Redesigning a minibinder against a manganese transport regulator

The target was the manganese transport transcriptional regulator from Euryarchaeota.

Target sequence: MDQNIYKLGQPKLFTDKMPKQDVEEYLEAILDIVNEKGLAKTTDIAQALGVSPSSVTEVIQRLNKNDLIFYEPYKGATLTEKGLKIANKIKRKHRLLEIFLGDYLKINSANIHKEACRMEHCISDEVTDALCKMMGGPSKCPCGKNIPKCDSDADCDICLRR

Starting binder: MSEEIVRLKIHVYIKRDGKLEEFEFESRVKAREVKDHEKIFEAVKRRLRKELKKADKYTIHIFINGDLVAAESFKKQ

Predicted starting complex, target first:
């Protein structure tokens, strides 16, 4: 069945929900900070994303409400299992896009990261997995960082070889 | 290959009655010994059973060579 605009008229997505891109960017930043130094303080997140600490606090409280992070006021945030899955999906998209843009599309190396950042929030898991297969299941991006495995890595022959 | 030695770090954050507790375990192990994250989570939960049973929420983190690779989280309903 179909999408009826009147039945879709409830504004649930506008209440306590955050845009998908904001969620993905915050969780990715938190993962990077956690890998570097443990709990991600609001000031660290603000600096990484170029936003105010008060904006970070608002987002962090909503991420915590949705069980995407483990948050302790004044100490910082880290990822739950749910949050880590989302962060890894975005890192996987980013790193596969860098290989695609660099090795296949021959984009100027100075622009690869920026273009991957523009695309990573917009491509589906289906497109991402297809890119991975087309490129032979790379395990590392051109920068030498690992590419996270797909969600079904227990069943994926390419990810199992890694 | 599987004989590669990796740095395993487990970090546990436990919130109980408004108080944060942290536990950390670190070891160097063969990469094949840490493929099954569920065995690691079960061992941690067994060792910290009393602390985790009373928790309002917790998260258990597995780091391999400094990278967070798996987490198990709980929040009391």
């Amino acid at each position: 069945m179909d999408q009826n605009i009147y039945k879709l008229g409830q504004p649930k997505l506008f209440t306590d929900k955050m845009p998908k891109q904001d969620v993905e960017e915050y969780l990715e930043a938190i993962l990077d900070i956690v890998n570097e130094k443990g709990l991600a303080k609001t000031t660290d997140i603000a600096q990484a994303l170029g936003v105010s600490p008060s904006s970070v606090t608002e987002v962090i409280q909503r991420l915590n409400k949705n069980d995407l992070i483990f948050y302790e006021p004044y100490k910082g945030a880290t990822l739950t299992e749910k949050g880590l899955k989302i962060a890894n999906k975005i890192k996987r998209k980013h790193r596969l896009l860098e290989i695609f843009l660099g090795d296949y599309l021959k984009i100027n190396s100075a622009n690869i990261h920026k273009e991957a950042c523009r695309m990573e929030h917009c491509i589906s898991d289906e497109v991402t997995d297809a890119l991975c297969k087309m490129m032979g299941g790379p395990s590392k991006c051109p920068c030498g960082k690992n590419i996270p495995k797909c969600d079904s890595d227990a069943d994926c022959d390419i990810c199992l070889r890694r | 290959m599987s004989e590669e030695i990796v740095r395993l770090k487990i970090h546990v954050y436990i919130k109980r009655d408004g108080k944060l507790e942290e536990f950390e375990f670190e070891s160097r192990v063969k990469a094949r010994e840490v493929k099954d994250h569920e065995k690691i989570f079960e061992a941690v939960k067994r060792r910290l059973r009393k602390e985790l049973k009373k928790a309002d929420k917790y998260t258990i983190h597995i780091f391999i060579n400094g990278d967070l690779v798996a987490a198990e989280s709980f929040k009391k309903q």

All structures here were computed rather than measured, and every verdict on binding came from a predicted interface score.

1. The first round made L20W/T59M in the binder. L20, on strand 2, rested against the target's F70 and E72, and T59, on strand 3, also met F70. The pair scored below the starting design. W20 additionally reached target K75 and M59 spread to target T78 and T80, but binder Y13 lost contact with F70 and T78. The larger side chains may have crowded out a useful neighbor.

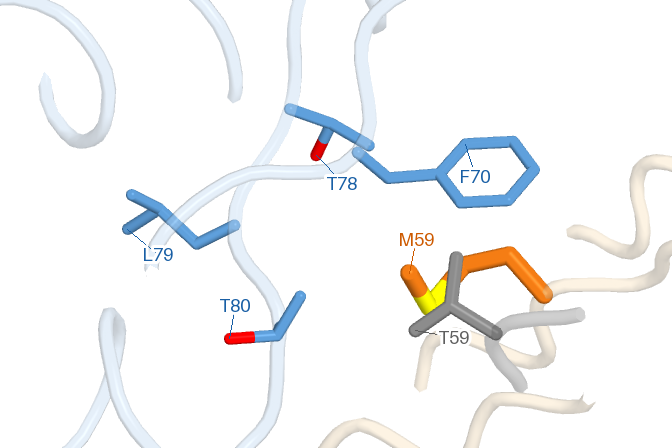
T59M beside target F70, T78, L79 and T80, with the old side chain gray, the new one orange and target residues blue. Here and below, any dashes link polar atoms that lie close in one sampled model; the text goes by what most predictions agree on, which may be fewer bonds.

2. K57F/T59Y replaced two strand 3 residues that both leaned on target F70. This was predicted to be severely damaging. Y59 touched target F70 and T78 and F57 shifted to E72, while binder Y13 and L20 both came away from F70. The added rings probably disrupted the packing around it.

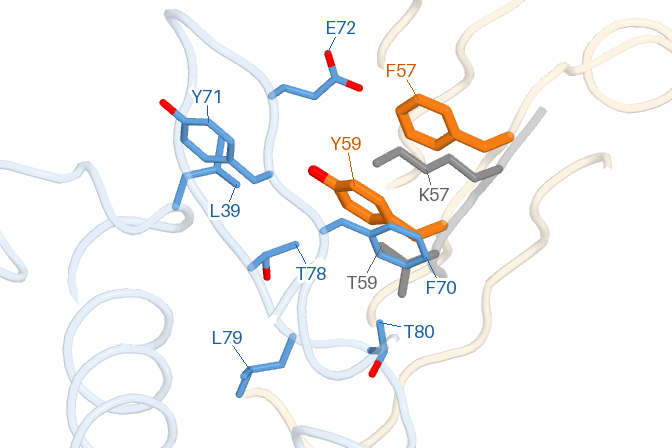
K57F/T59Y with nearby target residues, including F70, E72 and T78.

3. I14V/N65D altered a strand 1 residue that only grazed target F70 and a loop residue with no lasting target contact. The result was a predicted gain, and the variant became the current lead. Neither position acquired a partner, though binder K57 formed a salt bridge with target E72. The benefit may have been indirect, and it could not be assigned to either change.

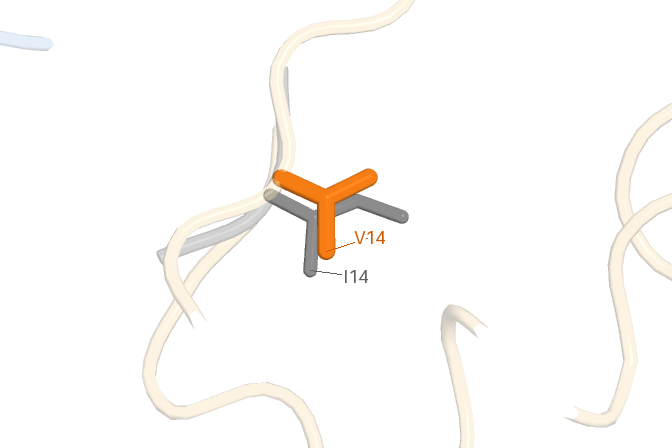
I14V, with no target residue near enough to be drawn.

4. Next came L20K/L68F. In the current lead, L20 lay against target F70, E72 and K75, while L68, on strand 4, met target L31 and L84 and hydrogen-bonded to N35 through its backbone. The variant scored far below the lead. It could not be placed reliably on the target, so its contacts offered no explanation, although losing the fit of either leucine was a plausible cause.

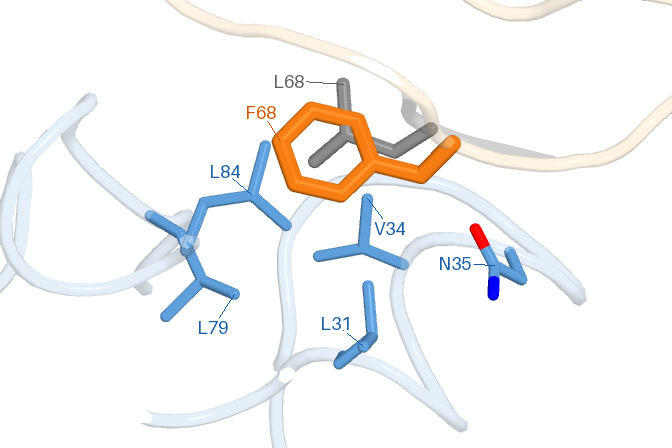
L68F, overlaid on the earlier design's pose, near target L31, V34, N35, L79 and L84.

5. H61N changed a strand 3 histidine that touched target T78 and hydrogen-bonded to the backbone of L79. It was predicted to stabilize the complex and was carried forward. N61 stayed against T78 and moved its hydrogen bond there. Binder L68 now reached target L79, and binder A71 traded target E81 for T80. The smaller amide seemed to suit the threonine while letting strand 4 settle differently.

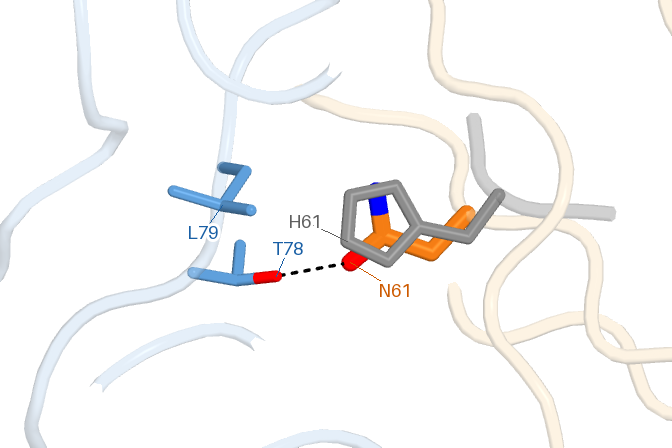
H61N next to target T78 and L79.

6. Of the residues changed in E22T/K39A/Y58V, E22 on strand 2 formed a salt bridge with target K75, K39 on helix 2 had no regular target partner, and Y58 on strand 3 brushed target F70. A large predicted loss followed. None of the replacements held a target contact, and binder K57 left target Y71 and E72 for N64. Lost charge pairing may have contributed, as may poorer support for strand 3 without the tyrosine.

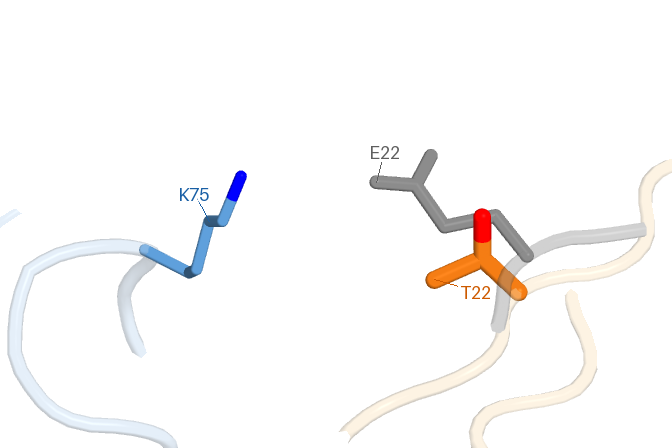
E22T and target K75.

7. E22M/D67S/V69I changed the same salt-bridging glutamate along with binder D67 and V69, strand 4 residues that skimmed target N35 and L84, respectively. The combination was inferior by the score. S67 and I69 kept those faint contacts, whereas M22 no longer engaged the target. The missing bridge was the most visible suspect, though it was not tested alone.

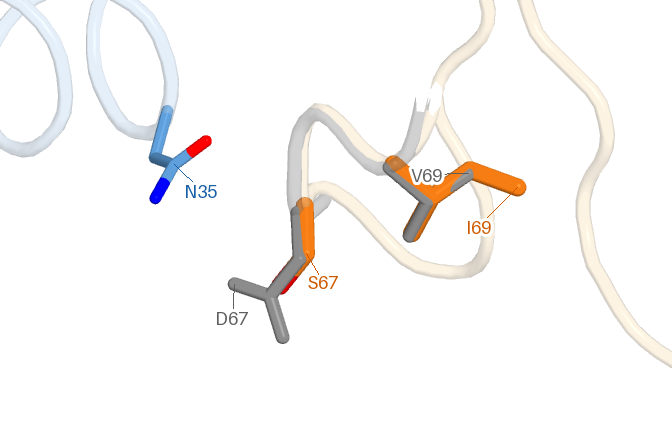
D67S and V69I with target N35.

8. K15M replaced a strand 1 lysine that lay along target E72 and formed a salt bridge with it. The change was predicted to destabilize the complex. Methionine still touched E72 but could not pair with its charge, suggesting that nonpolar contact alone served this carboxylate poorly.

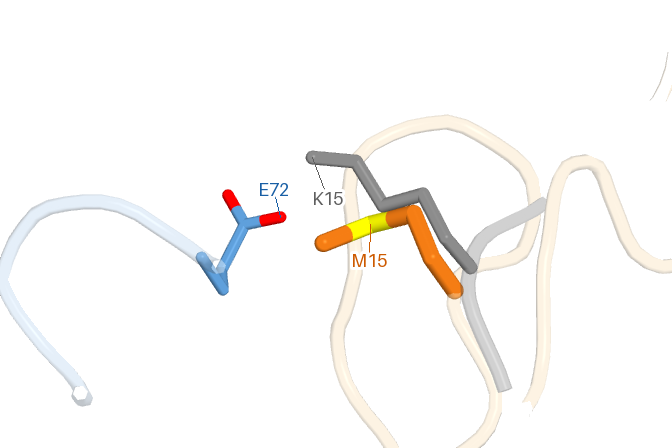
K15M beside target E72.

9. M1G/T59A/D67E involved the binder's first residue, which had no persistent target contact, the threonine against target F70, and the aspartate at the edge of target N35. This variant scored above the current lead and replaced it. A59 still met F70, and E67 lightly touched target N35 and N146. A small side chain may have fitted more easily beside F70, but the contacts changed little and singled out none of the three changes.

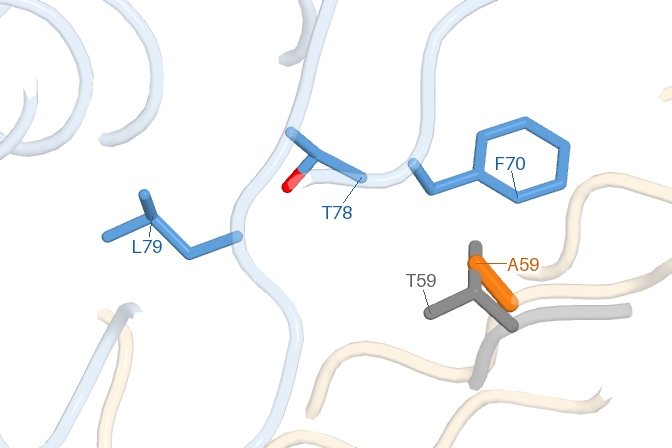
T59A with target F70, T78 and L79.

10. K15R/A59V/F74Q changed the lysine paired with target E72, the alanine on target F70, and a strand 4 phenylalanine without a stable target contact. Together they were predicted to be damaging. R15 kept the salt bridge and reached target F70 and the Y71 backbone, while V59 stayed on F70. Binder K57 lost its bonds to Y71 and E72, and binder K75 lost its bridge to target D67. Crowding near F70 was one possible cause, and loss of F74's packing within the binder another.

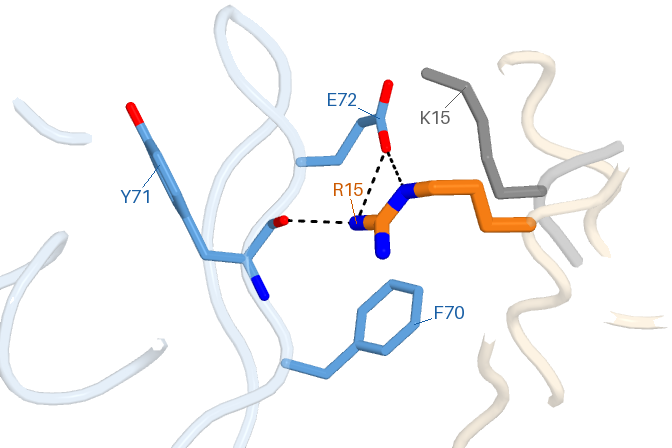
K15R among target F70, Y71 and E72.

11. Before F63H/L68W/A70T, binder F63 on strand 3 sat against target V34, binder L68 nestled among target L31, L79 and L84, and binder A70 just reached L84. The variant was far inferior by the score. H63 lost V34, and W68 spread more widely but gave up the backbone hydrogen bond to target N35. Binder N61 and A71 also lost packing. This hydrophobic patch may have suited neither a more polar ring nor a much larger one.

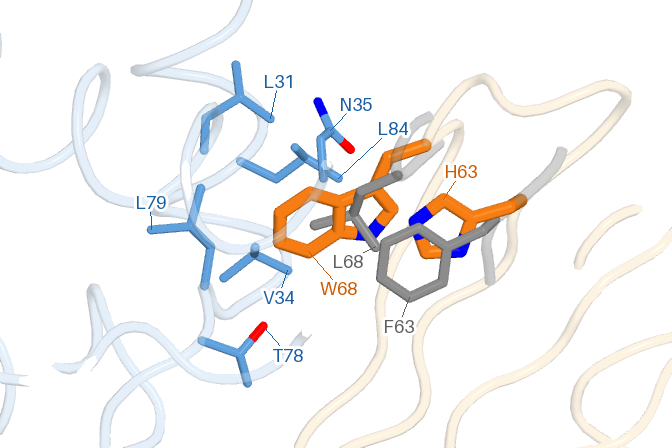
F63H and L68W with target residues including L31, V34, N35 and L84.

12. F63L/E67Q/A71M changed the phenylalanine on target V34, the glutamate near target N35 and N146, and the strand 4 alanine on target T80. The predicted loss was large. L63 only grazed V34 and N35, and Q67 only N35. M71 extended across target L79, T80 and E81, while binder N61, L68 and S73 each lost packing. Leucine may have been too short, and methionine may have propped the sheet away from the target.

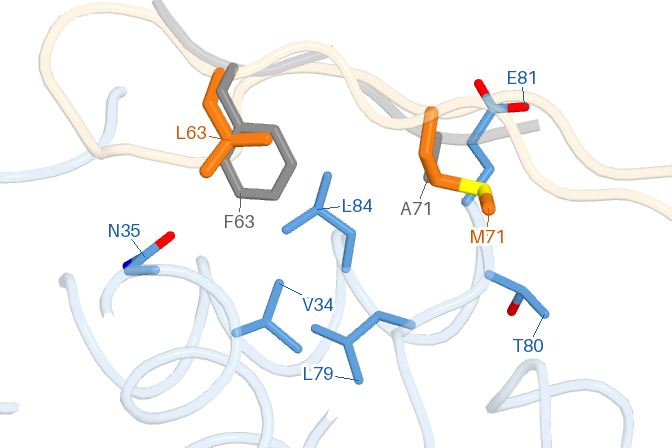
F63L and A71M with target residues including V34, L79, T80 and E81.

13. L68Y altered only the leucine that contacted target L31, L79 and L84. It scored below the current lead. Tyrosine kept the backbone bond to target N35, reached V34, and added hydrogen bonds to T78 and the L79 backbone. However, it left L31, binder N61 and A71 lost packing, and binder K75 parted from target D67. The new bonds apparently did not make up for the poorer fit.

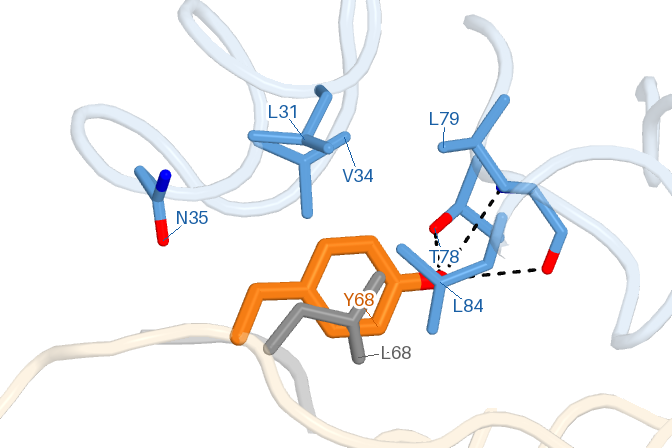
L68Y amid target L31, V34, N35, T78, L79 and L84.

14. H11F/N61E replaced a strand 1 histidine in faint contact with target G38 and the asparagine bonded to target T78. The pair was predicted to destabilize the complex greatly. No dependable binding arrangement emerged, leaving the cause uncertain. Burying a negative charge near T78 could have been costly, but F11 could also have been responsible.

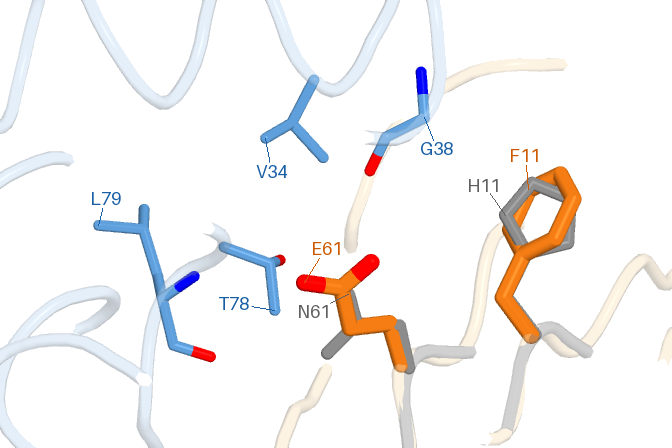
H11F/N61E, superimposed on the earlier design's pose, with target V34, G38, T78 and L79.

15. K15N put a neutral amide in place of the lysine that bridged to target E72. It was predicted to be tolerated, with no clear gain, and the lead stayed. N15 hydrogen-bonded to E72, while binder L20 slipped off target F70. Set beside K15M, this suggested that a polar bond could stand in for the charge pair.

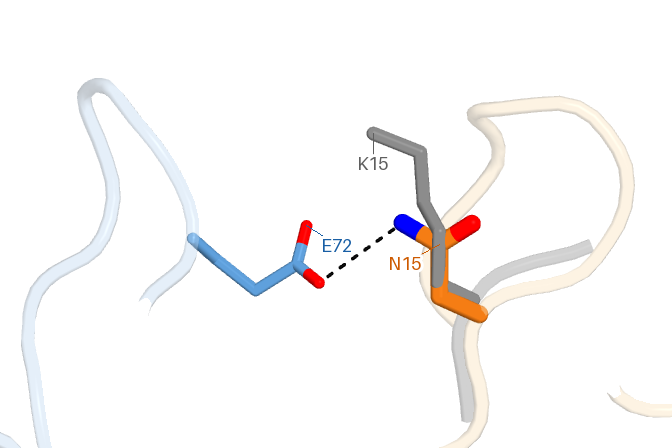
K15N beside target E72.

16. K15R, this time alone, again changed the partner of target E72. It scored about level with the current lead and was not kept. R15 preserved the salt bridge, binder E22 paired with target K75, and binder L20 left target F70. The loss in round 10 therefore probably involved A59V or F74Q, on their own or in combination with arginine.

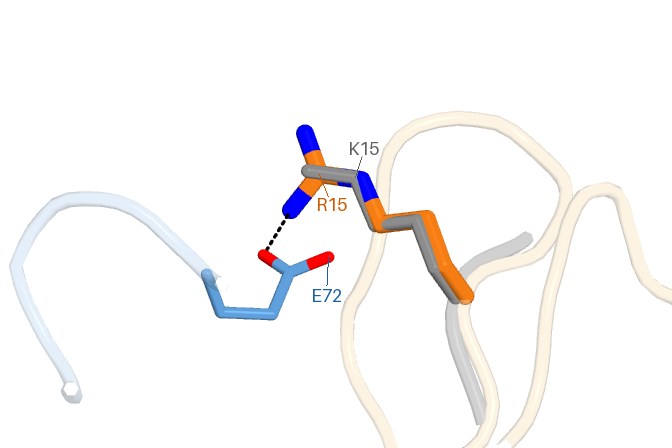
K15R beside target E72.

17. A70G removed a strand 4 methyl group that only brushed target L84. The change was predicted to be neutral and was not adopted. Glycine kept the same marginal contact, so the methyl probably contributed little.

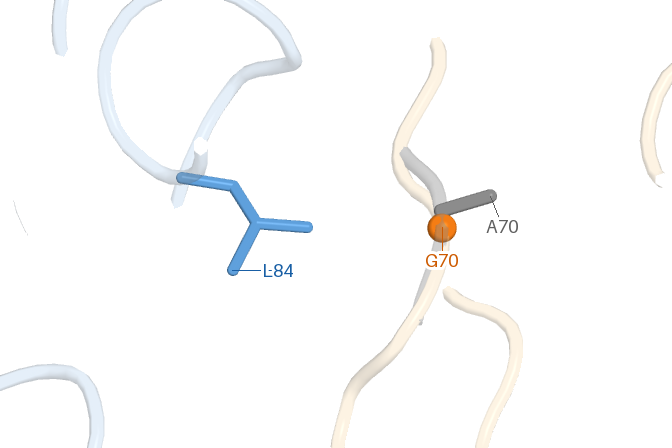
A70G near target L84.

The best design was the lead from round 9, carrying M1G/I14V/T59A/H61N/N65D/D67E. It scored far above the starting binder, and its interface was predicted with confidence.

Final binder: GSEEIVRLKIHVYVKRDGKLEEFEFESRVKAREVKDHEKIFEAVKRRLRKELKKADKYAINIFIDGELVAAESFKKQ

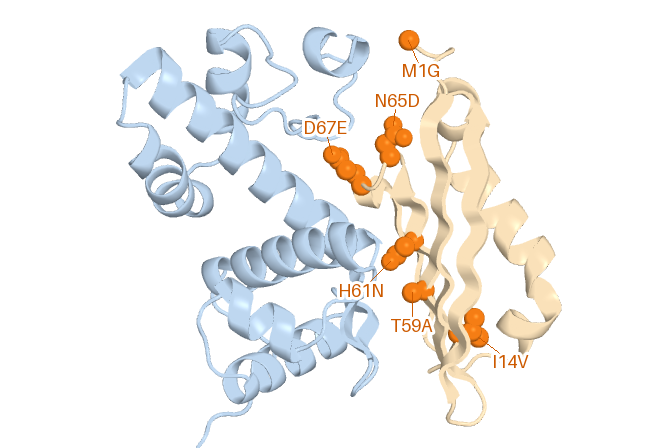
The whole final complex, with the target pale blue, the binder pale orange and side chains that differ from the start as orange spheres.

The predictions favored a binder sheet with compact side chains at its center. Target F70 was best surrounded by binder Y13, L20, K57 and a small A59. Variants that enlarged position 59 all lost ground, though each carried other changes. At target T78, asparagine was preferred to histidine at binder position 61, the only gain traced to a single change. The target's hydrophobic patch was best served by binder F63 on V34 and binder L68 among L31, L79 and L84, with the binder's small A71 and S73 against target T80.

Around that center, the predictions favored polar partners: lysine, arginine or asparagine at binder position 15 for target E72, with salt bridges from binder K57 to target E72 and from binder K75 to target D67 in the best design. They argued against methionine at 15 and aromatic rings at 68. Less certainly, because the changes came in groups, they also argued against replacing F63, removing the charge at 22, adding one at 61, or adding bulk at 71.